# Nanobody replacements against a Chloroflexota cysteine-rich secretory protein

The starting design is a nanobody with this sequence: DVQLQASGGGSVQAGGSLRLSCVASQNINIGFIMGWYRQVPGSQRERVALIGNGLTRYAGSVEGRFTISRDNAKNSIYLQMNNLKPEDSAVYYCRAFDINNYWGQGTQVTVSS

It sits against a helix and adjoining loop of its target, a cysteine-rich secretory protein family protein from Chloroflexota: MPAAVSQPREFVSVEDRAVELLAAMNAARAQAGLEPLTWDSDLAAVALARAGDLIEHDYFDHYGPDGRSAFSELAARGIRYGLAGENLARNNYAEAKTVQAAFQGLMGSPGHRANILEPRFSRVGVAAVRAGRVWLYVTIFTD

Folding the sequences together gives this model.
């Protein structure tokens, strides 16, 4: 028998929600006197890979069962950084409300808020995925 | 409190060109993402193009034919539409967003075959 092949759980990547979350974060940064974060396609790919891993292995944490993380994914892809961070959010709100709910939850969490408002971060990638009734957001920040 | 005014719609024959403009009133910072959407009656609005925060995107059906551009000094975006096809006929809306959504009034584009 080959090694167990996980049946992929169905999920859909929805770029519009990812872009909307970025815009919300940059509004918060502007209010704090910070420069906006700039979308980085490589960081977005890391975010999507992370979202897929969270769904496939059914966990919601910065570290997966095998120790995989945003940091190991950045390293595997050869992405250079001096500082990196990850934010995770999930909710089951309707599509029209899910981004605002995610943003409000992240800003209400001290660790997640600290990443959003970190002056040393300049690059960002966001994945927004829907799996069944759940919206999952992964944000990867670097300098 | 951001108001958007779109213009430049009209009627053209297939293969023609149009240029849409959208001017934001004030208080647009560089963190806003702006874009163009279109809607055919009975359908949902479809994203046509986005620009901002290091990101430029086009719908697959318009890539290579449409070009979005942004002039931050004038709080404006533009959509240059070349090689127009009848399926491009729609009401076109500009959008600006951060945590809030701001939509302009639509401008009709009609492409006859």

All structures and outcomes here are computed, and none is measured. Residues are numbered sequentially along each chain, without an antibody numbering scheme.

The binder's R47, R57 and R95 form salt bridges with an acidic patch made of target E15, D16 and E20. Along the helix, binder I33, F97, D98 and I99 cover target V19, A23, A24 and A27, and I99 also reaches target F103. At the loop, binder I30 rests on target P36, while binder N53 and L55 meet target W39.

1. What do R57I and F97A do to the starting design? Predicted affinity decreases sharply. Binder R57 originally pairs with target E15, and F97 lies across target V19, E20 and A23. The variant cannot be placed reliably, so the loss of charge and bulk is only a plausible cause.

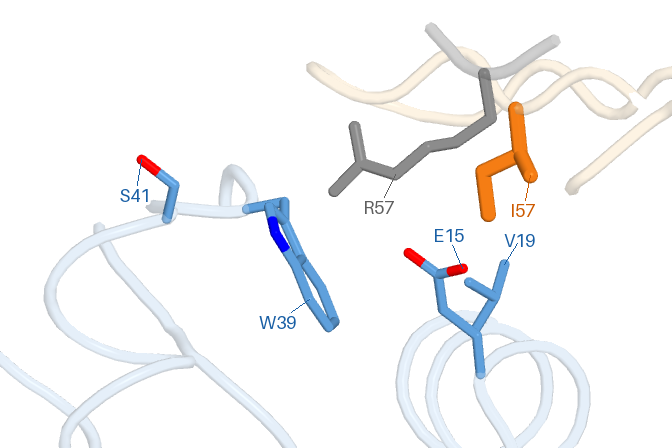
R57I is shown near target E15, V19 and W39, with the old side chain gray, the new one orange and target residues blue. Each close-up shows one of several predicted models, with close polar atoms joined by dashes; the discussion ignores those that don't recur across predictions.

2. How does N53T fare with F97N? The pair is expected to hurt. Binder T53 keeps the backbone hydrogen bond to target W39 but trades target L22 and N26 for T38. Binder N97 only grazes the helix, and its polar amide probably covers that surface less well than the ring.

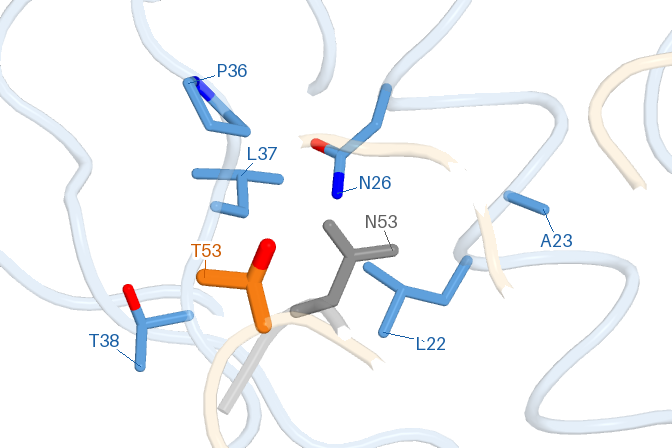
N53T is shown with target L22, N26, P36 and T38.

3. What follows from R57N and F97M? Computed binding goes down steeply, and no dependable bound structure emerges. As in round 1, the binder gives up both a positive partner for target E15 and the ring at 97, and either could be responsible.

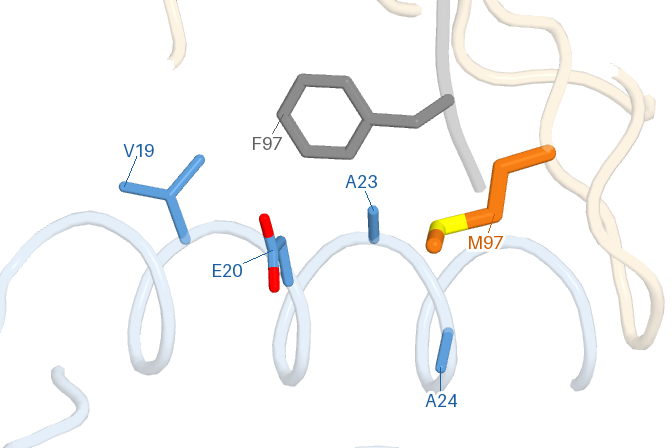
F97M appears beside target V19, E20, A23 and A24.

4. Do L55M and I99Y help or hurt? They are predicted to impair binding. Binder M55 adds target V19 to its contacts and Y99 adds target Q100, but binder R47, F97 and D98 lose target E15, V19 and A27, respectively. The new side chains may unsettle the wider fit.

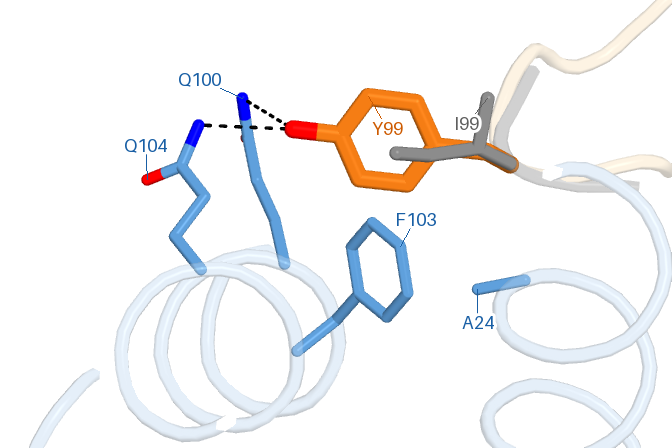
I99Y is shown with target A24, Q100 and F103.

5. What happens with F97M and D98I? Predicted affinity decreases. Of the ring's partners, binder M97 keeps only target V19, while I98 leaves target A27 and merely brushes A23. Thinner coverage of the helix may explain the decline.

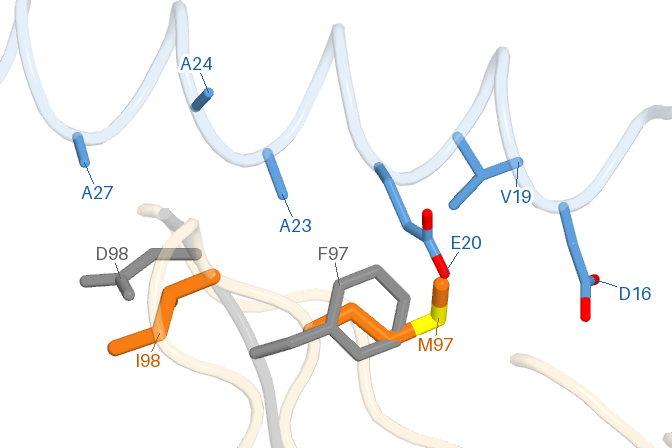
F97M and D98I appear with target V19, E20, A23 and A27.

6. Where do G31Y and D98L lead? Computed binding goes up, and this design becomes the running best. Where glycine hardly reaches the target, binder Y31 lies against target N26, A30 and P36 and hydrogen-bonds to the L34 backbone. Binder Y37 also gains a hydrogen bond to target D16. Since binder L98 makes little contact, tyrosine is the likelier contributor, though the replacements are not separated.

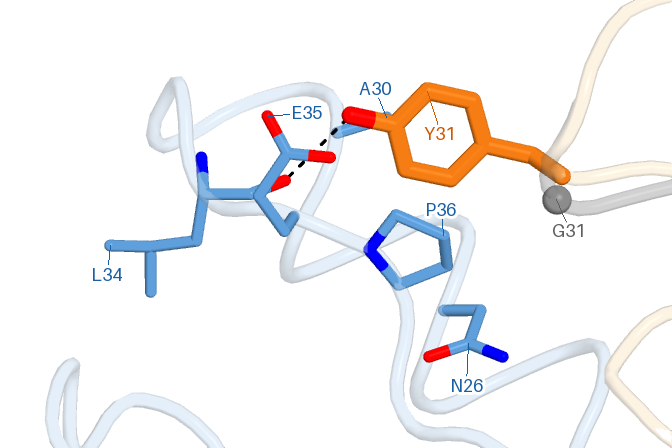
G31Y is shown among target N26, A30, L34 and P36.

7. How do Y31F and R57F compare with the running best? They are expected to hurt badly, and the binder's position becomes uncertain. Phenylalanine has neither the hydroxyl that binder Y31 can offer target L34 nor the charge that binder R57 offers target E15, so both losses may matter.

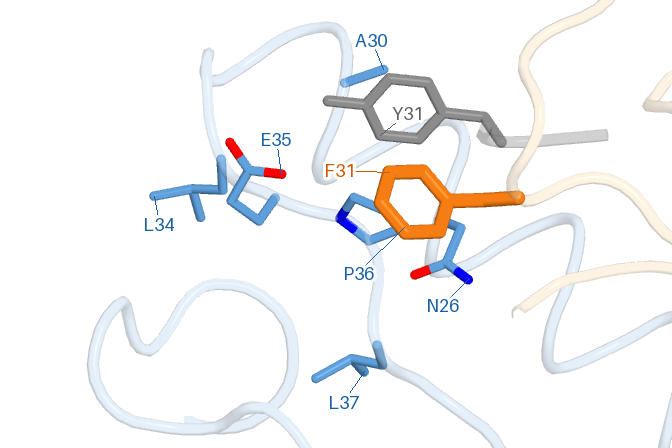
Y31F is laid onto the earlier design's pose near target N26, A30, L34 and P36.

8. What about Y31G with I99L? Predicted affinity decreases. Returning to glycine removes the tyrosine's hold on the target loop, and binder L99 shifts from target A24 to Q100 while keeping F103. This fits a useful role for Y31, although binder Y37 and R47 also lose bonds to the acidic patch.

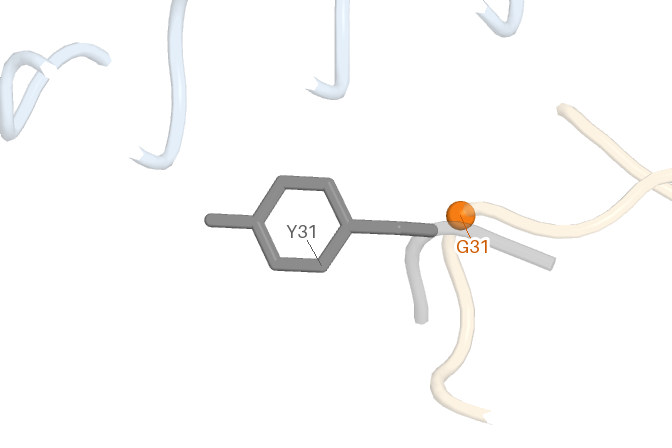
Y31G is shown with the old binder laid onto the new pose and no target residue near enough to draw.

9. What is the effect of N53S and R57L? They are predicted to impair binding severely. Binder S53 preserves the hydrogen bonds to target N26 and W39, whereas L57 finds no lasting partner. That points toward the lost salt bridge with target E15.

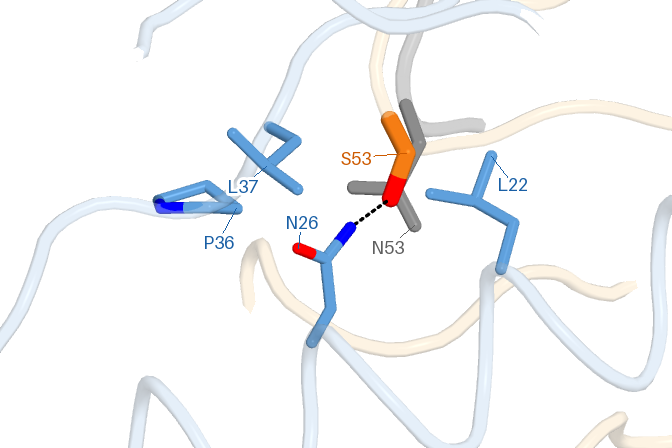
N53S appears with target L22, N26, P36 and L37.

10. How does the design respond to Y31W and F97V? Computed binding goes down. Binder W31 does not settle against the target, perhaps because its larger ring cannot fit where tyrosine does. Binder V97 retains target V19 and E20 but loses D16, and binder N53 loses its hydrogen bond to target N26.

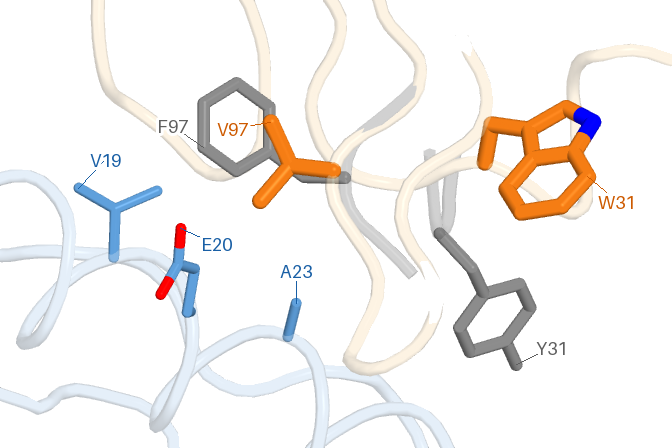
Y31W and F97V are shown with target V19, E20 and A23, the old binder laid onto the new pose.

11. What comes of R95N and I99L? Predicted affinity decreases greatly. Binder R95 bridges target D16 and E20 despite the like charge of target R17 nearby, while the shorter, neutral N95 holds no contact. Binder L99 also exchanges target F103 for A27, so lost charge pairing may be only part of the cause.

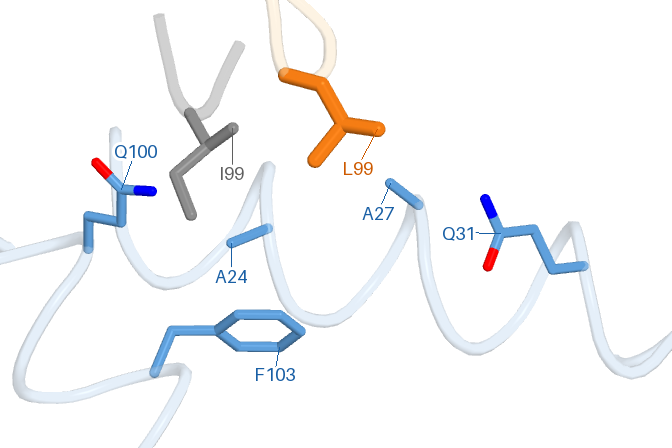
I99L is shown near target A24, A27 and F103.

12. Which way do R95S and L98N move the design? Computed binding goes far down. Binder N98 reaches target A27, but S95 lacks the arginine's salt bridges. As in round 11, binder Y37 loses target D16 and binder R47 loses target E15, suggesting that extra helix packing cannot offset a loosened acidic patch.

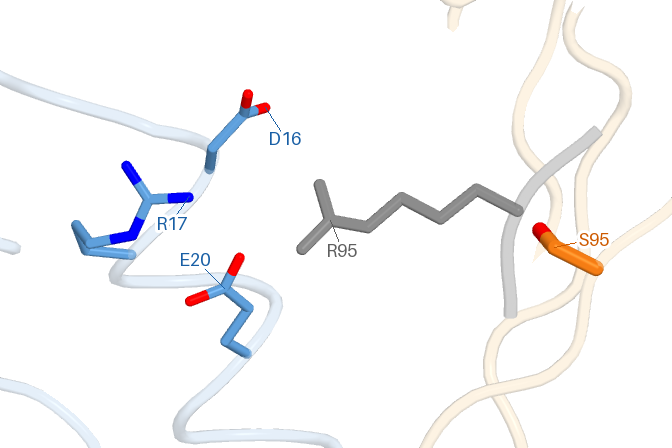
R95S appears with target D16, R17 and E20.

13. What do G54H and I99V bring? They are expected to hurt greatly. In the running best, binder G54 skims target T38 and W39, and I99 touches target A24 and F103. Histidine might crowd the loop, but without a trustworthy structure the contacts cannot settle this.

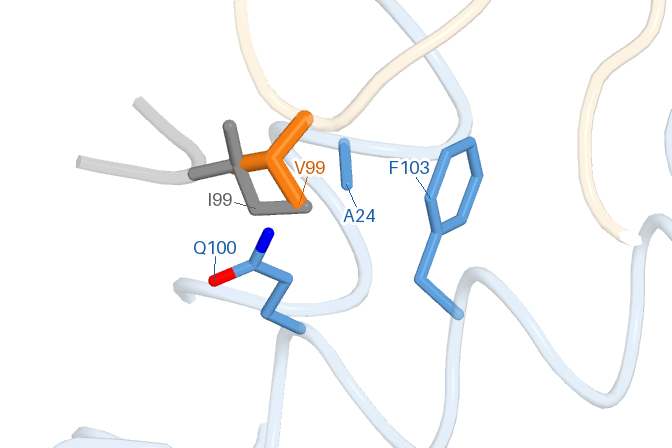
I99V is shown beside target A24, Q100 and F103.

14. How does R95A fare with L98V? The pair is predicted to impair binding. Alanine gives up the bridges to target D16 and E20, binder V98 only skims the helix, and binder I99 loses target F103. The contacts do not establish why the drop is milder than in rounds 11 and 12.

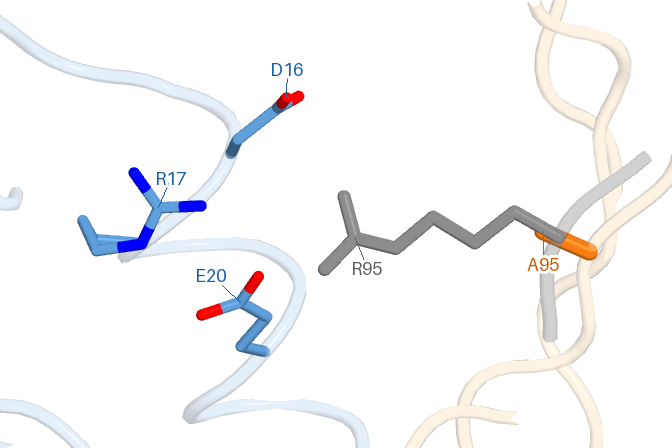
R95A is shown with target D16, R17 and E20.

15. What happens with I30R and N53P? Predicted affinity increases, and both join the running best. Binder R30 keeps target P36 and adds a salt bridge to E35, which binder Y31 now touches too. Binder P53 loses the hydrogen bond to target N26 but retains the backbone bond to W39. The added charge pair, a stiffer binder loop or both could account for the gain.

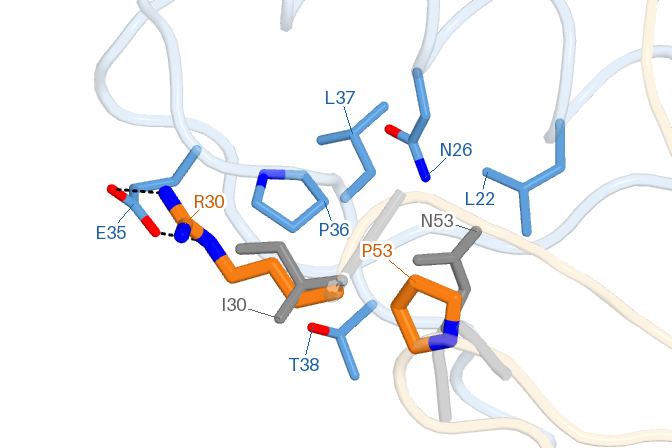
N53P and I30R appear with target N26, E35, P36 and T38.

16. What do F97M and L98D do here? They are expected to help, and both are carried forward. Binder M97 touches target V19 and E20 but not D16, and binder L50 gains target V19. The restored D98 sits at the interface's edge, where aspartate may suit the solvent better than leucine. Because F97M also features in the setbacks of rounds 3 and 5, its value may depend on the residues around it.

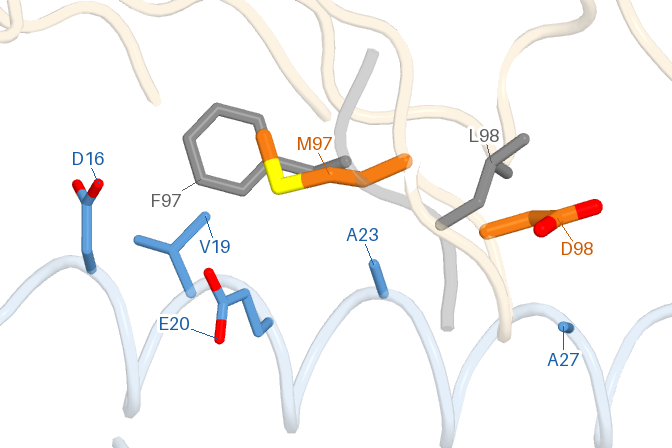
F97M and L98D are shown with target V19, E20, A23 and A27.

17. How do G54T and I99V turn out? Computed binding goes down sharply. Binder V99 keeps target A24 and F103, and T54 gains a hydrogen bond to target T38. However, binder P53 loses its backbone bond to target W39, and binder L55 leaves target V19. Glycine may permit a loop shape that threonine and histidine disturb, though I99V accompanies both and could share the blame.

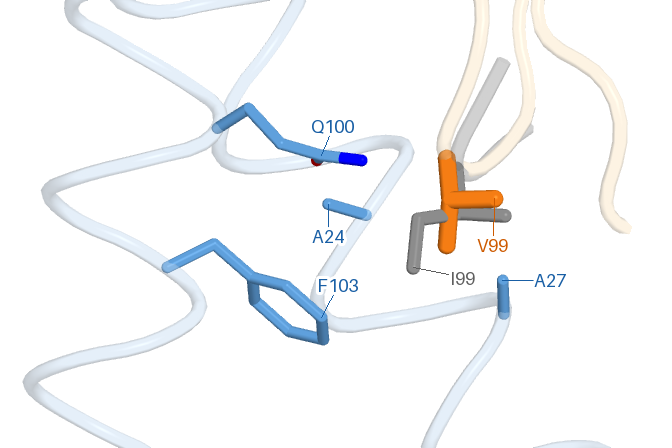
I99V appears with target A24, A27, Q100 and F103.

The best design overall comes from round 16. It carries I30R, G31Y, N53P and F97M, and its predicted affinity is far above that of the start: DVQLQASGGGSVQAGGSLRLSCVASQNINRYFIMGWYRQVPGSQRERVALIGPGLTRYAGSVEGRFTISRDNAKNSIYLQMNNLKPEDSAVYYCRAMDINNYWGQGTQVTVSS

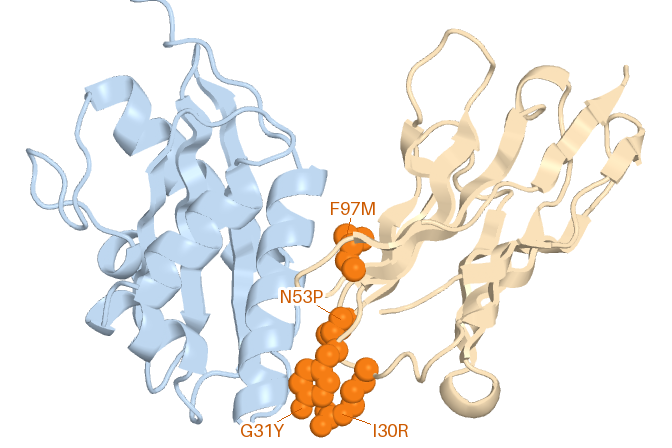
The final complex has the target in pale blue, the binder in pale orange and side chains that differ from the start as orange spheres.

The predictions favor a binder that holds the target's acidic patch, helix and loop together, although paired replacements leave each residue's share an inference. At target E15, D16 and E20, they favor long, positive side chains at binder 47, 57 and 95, supported by a hydrogen bond from Y37. Every round that removes R57 or R95 is expected to hurt.

At the loop, they favor binder R30 opposite target E35 and a tyrosine at binder 31, which both packs and bonds to the target L34 backbone. Binder 53 should keep its backbone bond to target W39, as proline does when followed by G54.

Along the helix, they favor nonpolar binder I33, L50, L55 and M97 around target V19, and binder I99 against target A24 and F103, while binder 98 can stay polar. They argue against neutralizing the arginines, swapping Y31 for another aromatic, enlarging G54 or replacing I99.